User: The target is an antitoxin SocA-like Panacea domain-containing protein, possibly one domain of it: MTDPAFRPVESLQATAYIVKRCDEKGIALNVTKLQKLMFCCYGTVLGKFGLRLIDEYPVAWQYGPVFSEALRSVQFFRVPAFLDKGTPDADALPEGVRKLIDETLDVFGKFTARQLSDWTRLKGSPWDLASDGGASLFGRLSDRKVGDYFKVNVLR

The starting minibinder is: KEEEEEEEEEEEIEDLIDLIKQLLDELAILIKLIKKLMKKIVKLIVKGGDKEEIEEKVENLKAKIKAAKEILQDIFDAMIDLVEFIAERLQ

Structure prediction before any mutation:
């Protein structure tokens, strides 16, 4: 993956892409699980390629990182129905990034929303560092800390 | 197939209810942070604190209030989705 012109995908388009891939892979979603899988994809791509996948930054909410713009845009009850309105421009995603997203979903898609939320809040995680263990919430996670964490703990 | 559909619908309803509970918790915490920041700003103003520090904290306060309004809207949207699902089933 060597595209110097790569730009983060618009949040809604990234969301629609991940929903579509989960559907094709048979990974069941609710809104909470979708948010955590988006974070896992964001972190993995950042750790492997140093690229920002999504054009908004994850924010430290009490139950883990959240992409708040994406959250507001997704219908809370019928996530798959969203696909018709948010179908992404797939040309915005290089093959290497698409393959890494698939691998990430295969690994993390096996876990429940609660398991993923708990994982994102572990001591030493980018969420933990940004929120001081939950004492200082609603700040942006550091891309550098996210990338470093995934490089060491997921990609190694 | 009817049992499988009923089980799936129950899970979707439970997931939505859990989301609403989580959003309410998030909002409560954010409101506490807003109140704390307001107290800090008032204290700085009374003490004749640094103008640039006060301005930075005011911008932070505005951002948190905006986030609180958005979370509140998300709660209402999720509740509306639940109500619409219930109404659909009554048809």
């Amino acid at each position: 993956m060597t595209d110097p012109a790569f730009r983060p995908v618009e949040s809604l388009q990234a969301t629609a892409y991940i929903v579509k891939r989960c559907d094709e892979k048979g990974i069941a979603l609710n809104v909470t699980k979708l948010q955590k899988l988006m974070f896992c994809c964001y972190g993995t791509v950042l750790g492997k390629f140093g690229l920002r996948l999504i054009d908004e930054y994850p924010v430290a909410w009490q139950y883990g990182p959240v992409f708040s713009e994406a959250l507001r845009s997704v219908q809370f009850f019928r996530v798959p129905a969203f696909l018709d309105k948010g179908t992404p421009d797939a040309d915005a995603l290089p093959e290497g990034v698409r393959k890494l997203i698939d691998e990430t979903l295969d690994v993390f898609g096996k876990f429940t929303a609660r398991q993923l939320s708990d994982w994102t809040r572990l001591k030493g995680s980018p969420w933990d560092l940004a929120s001081d263990g939950g004492a200082s919430l609603f700040g942006r996670l550091s891309d550098r800390k996210v990338g470093d964490y995934f490089k060491v703990n997921v990609l190694r | 197939k009817e049992e499988e559909e009923e089980e799936e619908e129950e899970e979707e309803i439970e997931d939505l209810i859990d989301l609403i509970k989580q959003l309410l918790d998030e909002l409560a915490i954010l409101i506490k942070l807003i109140k704390k920041l307001m107290k800090k700003i008032v204290k700085l103003i009374v003490k004749g604190g640094d103008k640039e520090e006060i301005e930075e904290k005011v911008e932070n306060l505005k951002a948190k209030i905006k986030a609180a309004k958005e979370i509140l809207q998300d709660i209402f949207d999720a509740m509306i989705d639940l109500v619409e699902f219930i109404a659909e089933r009554l048809q």

Where do they meet?

Advisor: The binder's first helix runs past the target's Phe77, Phe76, Asn30, Val31, Trp61, Gln62, Tyr63, Leu137 and Phe138, a site rich in aromatic loop residues. Its second helix meets Trp61, Arg72, Phe76 and Phe77. All structures and outcomes here are a prediction model's presumably reasonable guesses, not measurements. Each round is compared with the reference, the best design so far.

User: What do the binder swaps L16Y and D81F do?

Advisor: Leu16 rests against the target's Phe76 and Phe77, while Asp81 only grazes those residues and Gln75. The pair scores below the reference. No reliable pose emerges; the added rings may crowd this patch.

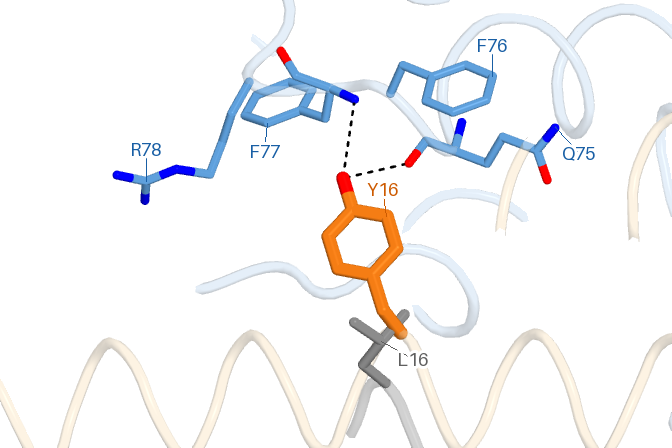
L16Y is shown with the old side chain gray, the new one orange, and target residues Gln75, Phe76, Phe77 and Arg78 blue. Each close-up shows one of several predicted models, with close polar atoms joined by dashes; the discussion ignores those that don't recur across predictions.

User: And L16W with D25L?

Advisor: Leu16 touches the same two phenylalanines, and Asp25 hydrogen-bonds to the target's Tyr63. By the score, this variant is far inferior. Its placement is uncertain, but tryptophan may be too bulky, and leucine cannot keep the hydrogen bond.

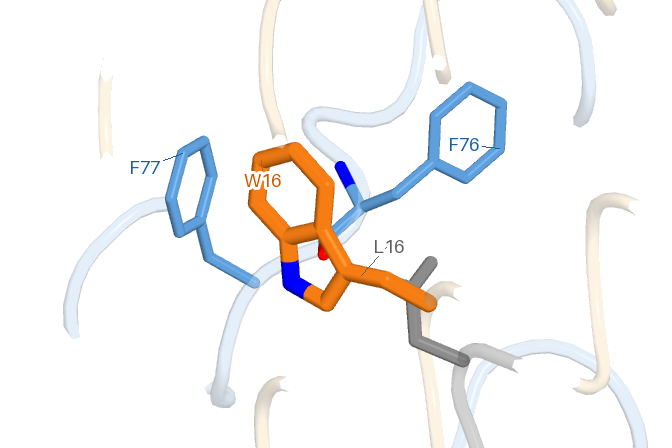
L16W appears beside target residues Phe76 and Phe77.

User: What about D15E and L23M?

Advisor: Asp15 touches and hydrogen-bonds to the target's Asn30; Leu23 leans on its Trp61. The design scores far below the reference, with no dependable pose. Both swaps preserve chemical character, so length or shape may matter.

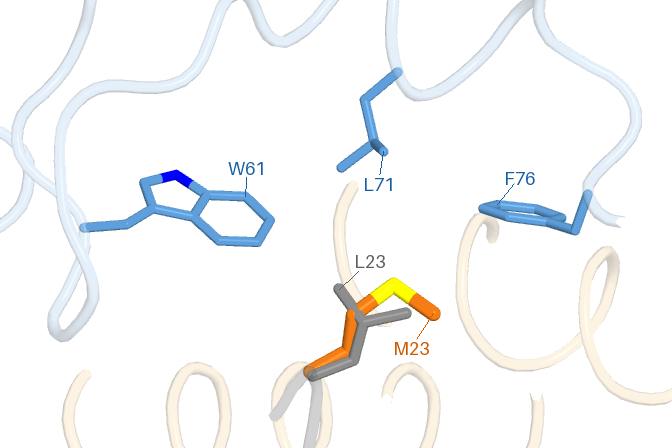
L23M is drawn with target residues Trp61, Leu71 and Phe76.

User: How do D74E and D81Y fare?

Advisor: Asp74 lies against the target's Phe76, which Asp81 skims along with its neighbours. Together the swaps are inferior by the score. The binder cannot be placed confidently; perhaps there is little room for larger residues here.

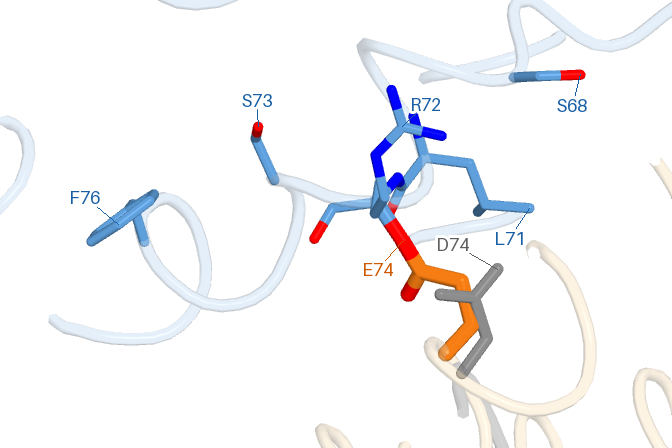
D74E is shown near target residues Leu71, Arg72 and Phe76.

User: How does K64L with A78D compare?

Advisor: Lys64 brushes the target's Leu137 and Phe138, and Ala78 sits against its Phe76. This pair scores far below the reference, which remains the starting design. No trustworthy pose results; pressing a charge against Phe76 is plausibly costly.

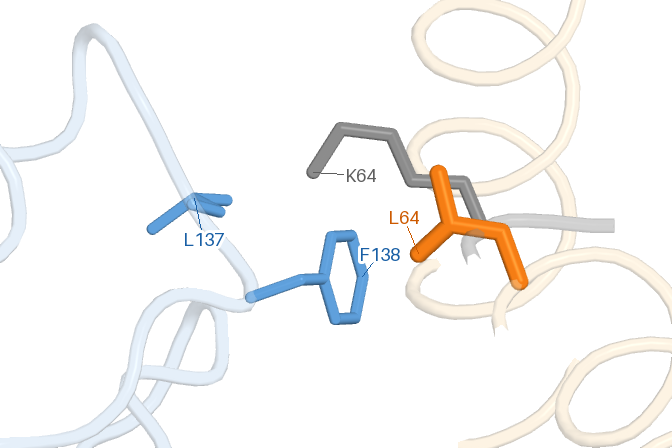
K64L appears with target residues Leu137 and Phe138.

User: What happens with D77E and E84R?

Advisor: The binder's Asp77 touches the target's Phe76, while Glu84 has no lasting target contact. This pair scores above the reference, and both swaps carry forward. Glu77 still meets Phe76, and Arg84 finds no steady partner. Longer reach or reduced negative charge might help, but these contacts don't explain the gain.

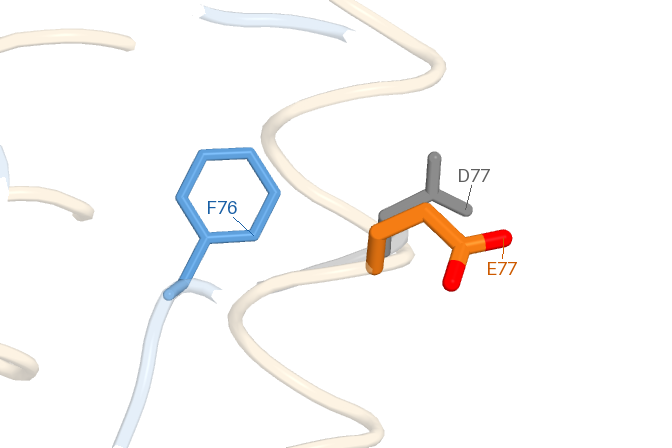
D77E is drawn beside the target's Phe76.

User: What does D74L do alone?

Advisor: Asp74 contacts the target's Phe76. The swap is inferior by the score. Leucine reaches the target's Leu71, Arg72 and Phe76, but the binder's Glu70 stops packing against Arg72, and its Glu88 loses a salt bridge to the target's Arg78. Those losses may outweigh the local gain.

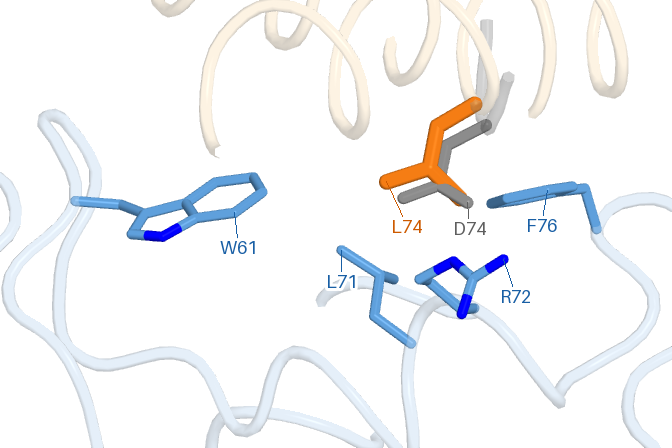
D74L is shown among target residues Trp61, Leu71, Arg72 and Phe76.

User: And I29A?

Advisor: Ile29 nestles against the target's Gln62, Leu137 and Phe138. Alanine scores below the reference. It keeps only Phe138, and although Asp25 gains packing against the target's Tyr63, the binder's Leu33 leaves Phe138 and its Asp74 leaves Phe76. The interface is probably left underfilled.

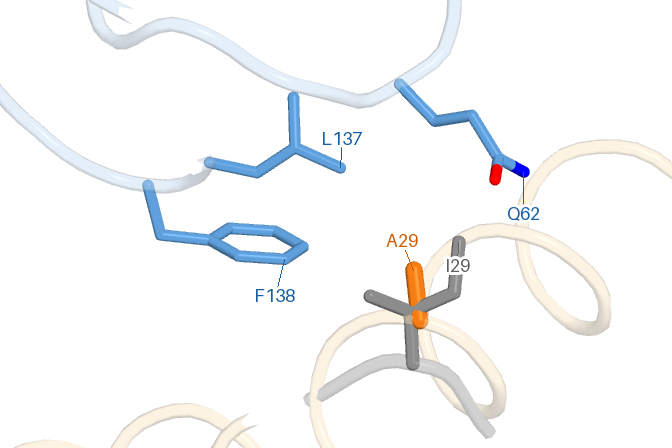
I29A appears with target residues Gln62, Leu137 and Phe138.

User: What about E26S with F85L?

Advisor: Glu26 touches the target's Trp61 and Gln62 and hydrogen-bonds to the backbone of Gln62 and Tyr63; Phe85 meets the target's Phe77. The result is far inferior by the score, and its pose is unresolved. Serine may fall short of that backbone, and leucine gives up an aromatic contact.

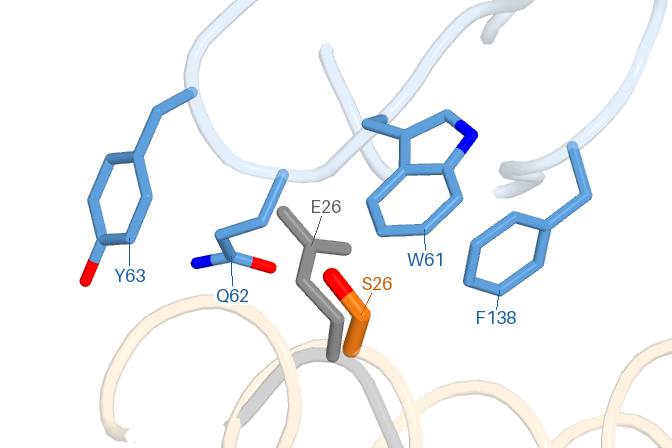
E26S is drawn with target residues Trp61, Gln62, Tyr63 and Phe138.

User: How does E12Q fare?

Advisor: Glu12 lies against the target's Phe77. This variant scores far below the reference. Gln12 keeps that contact, while the binder's Glu77 loses the target's Phe76. Removing a negative charge near the target's Arg78 may contribute, since the contacts alone hardly explain so large a drop.

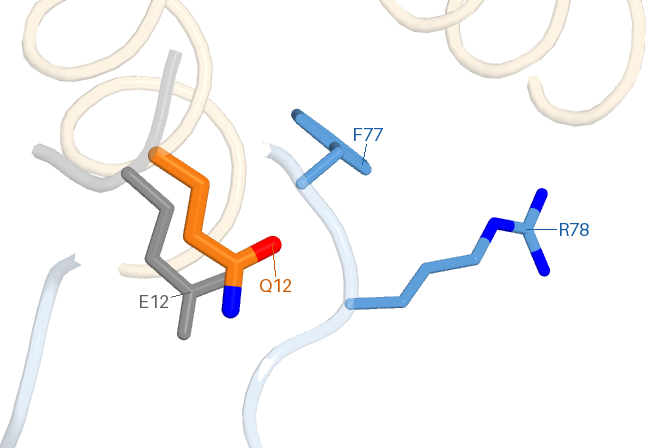
E12Q is shown beside target residues Phe77 and Arg78.

User: And D15S with F85L?

Advisor: Asp15 hydrogen-bonds to the target's Asn30, and Phe85 rests on its Phe77. By the score, the pair is far inferior. With no reliable pose, either contact could be the costly one to disturb.

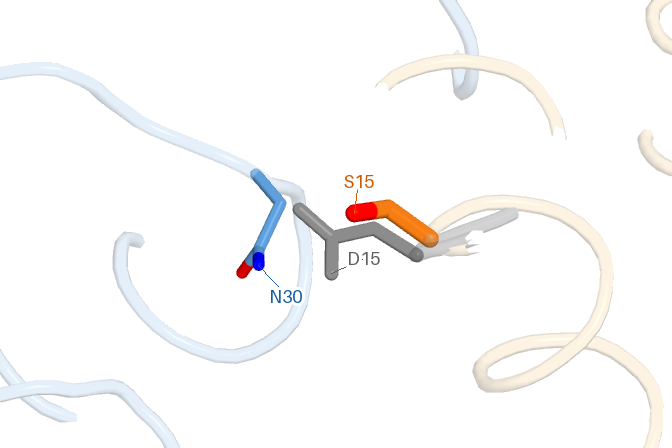
D15S, laid onto the earlier design's pose, appears with the target's Asn30.

User: What do E26D and F85I do?

Advisor: Glu26 holds the target's Trp61 to Tyr63 loop, and Phe85 touches its Phe77. The design scores far below the reference and cannot be placed with confidence. Every variant lacking the Phe85 ring fares badly, suggesting it matters, though none changes it alone.

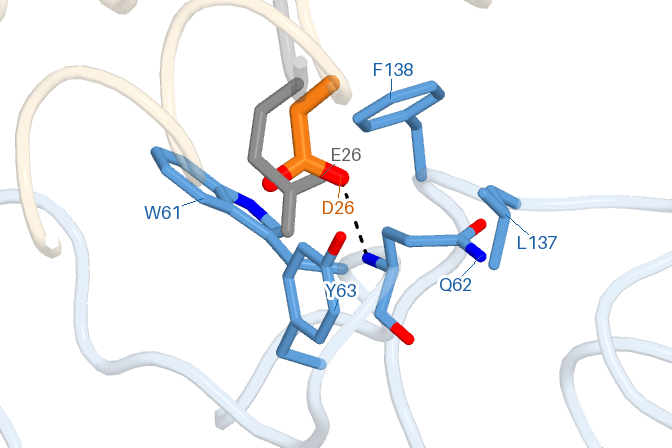
E26D is drawn near target residues Trp61, Gln62, Tyr63 and Phe138.

User: What about D25F and D81M?

Advisor: Asp25 hydrogen-bonds to the target's Tyr63, and in this reference Asp81 bonds to the backbone of its Phe76. The combination is far inferior by the score. The pose is uncertain, but neither hydrophobic replacement is likely to sustain those bonds.

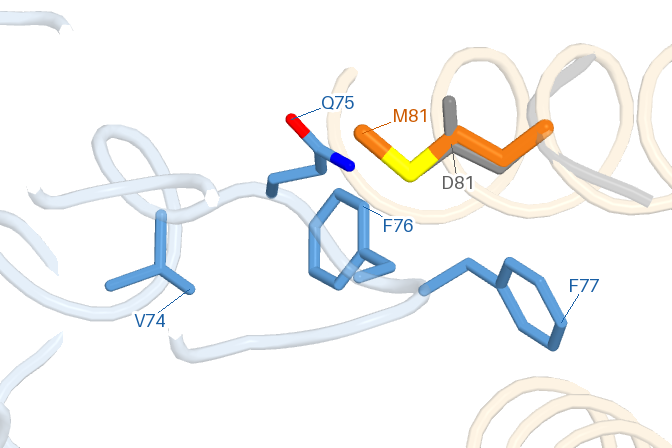
D81M, laid onto the earlier design's pose, is shown with target residues Gln75, Phe76 and Phe77.

User: How does I29A fare with A67M?

Advisor: Ile29 touches the target's Gln62, Leu137 and Phe138; Ala67 has no steady target contact. The pair is superior by the score and becomes the reference. Ala29 and Met67 both meet Phe138, and the binder's Lys64 now touches it and bonds to its backbone. Asp25 gains packing against Tyr63, while Leu23 loses the target's Trp61 and Glu88 its bridge to Arg78. Since I29A alone scores lower, methionine appears to make the difference, perhaps by using the space alanine frees.

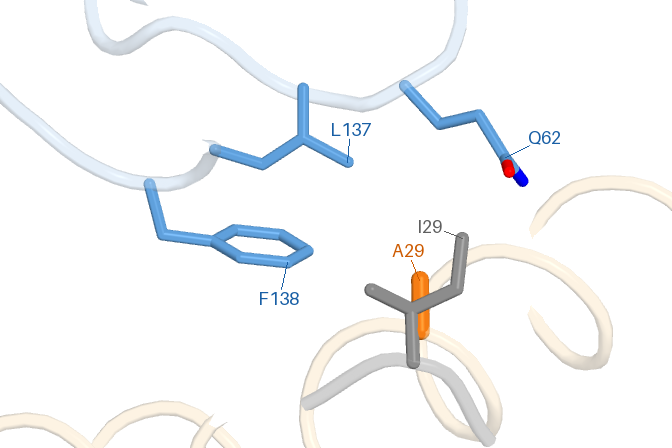
I29A is shown beside target residues Gln62, Leu137 and Phe138.

User: And L30Y?

Advisor: Leu30 presses against the target's Phe138. Tyrosine scores far below the reference. No dependable pose emerges; a larger ring with a polar tip may not fit there.

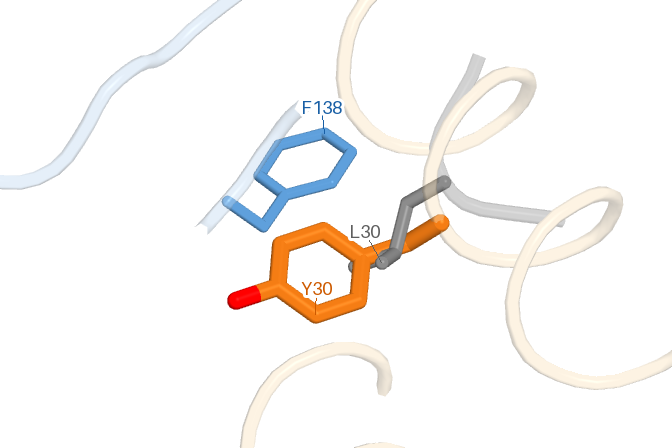
L30Y appears with the target's Phe138.

User: What does E26D do alone?

Advisor: Glu26 now touches the target's Trp61, Gln62 and Tyr63, bonding to the backbone of the latter two. The swap scores above the reference and is kept. Asp26 retains Trp61, Gln62 and the Gln62 bond, trading Tyr63 for Phe138, while Asp74 gains the target's Arg72. The shorter acid may fit more snugly. This casts suspicion on F85I in the earlier pairing, although the surroundings have also changed.

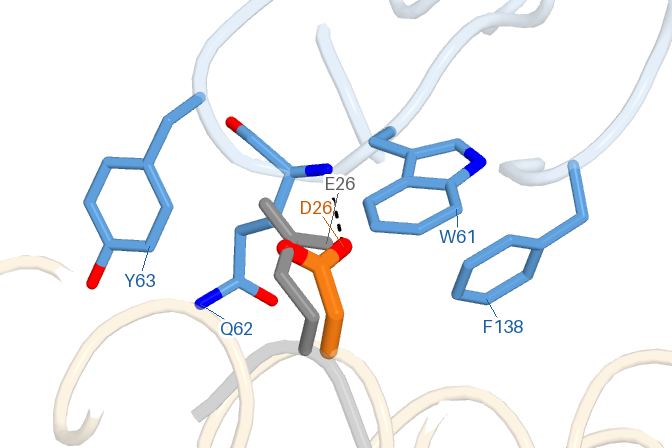
E26D is shown among target residues Trp61, Gln62, Tyr63 and Phe138.

User: Which design is best overall?

Advisor: The one carrying E26D, I29A, A67M, D77E and E84R scores far above the start and has a confidently predicted interface: KEEEEEEEEEEEIEDLIDLIKQLLDDLAALIKLIKKLMKKIVKLIVKGGDKEEIEEKVENLKAKIKMAKEILQDIFEAMIDLVRFIAERLQ

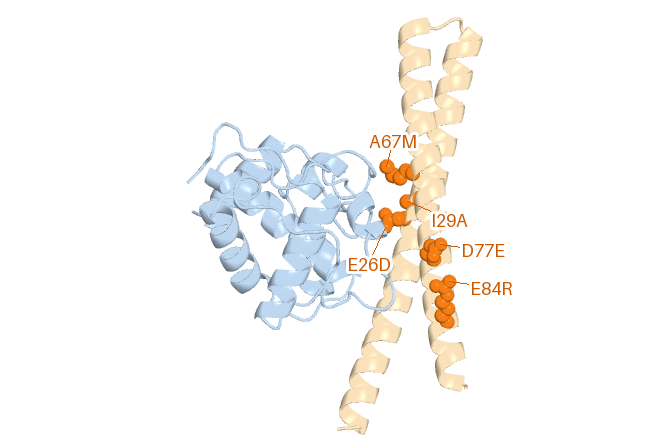
The whole final complex shows the target pale blue, the binder pale orange, and side chains that differ from the start as orange spheres.

User: What does this target want from a binder?

Advisor: The predictions favor closely fitted nonpolar side chains around its rings: binder Leu16, Leu19, Ala78 and Phe85 at the Phe76 and Phe77 patch, Ile71 at Trp61, and Ala29, Leu30, Leu33 and Met67 around Phe138.

They also favor well-placed acids. Binder Asp15 and Asp25 bond to the target's Asn30 and Tyr63, and Asp26 and Asp81 to its Gln62 and Phe76 backbones. Glu9 and Glu12 pair with its Arg78, and Glu70 with its Arg72.

They disfavor tyrosine at binder position 30, leucine at 74, glutamine at 12, and alanine at 29 without Met67. Less certainly, because those swaps come in pairs, they argue against large rings at 16 or 81, a charge at 78, and replacing Asp15, Asp25 or Phe85.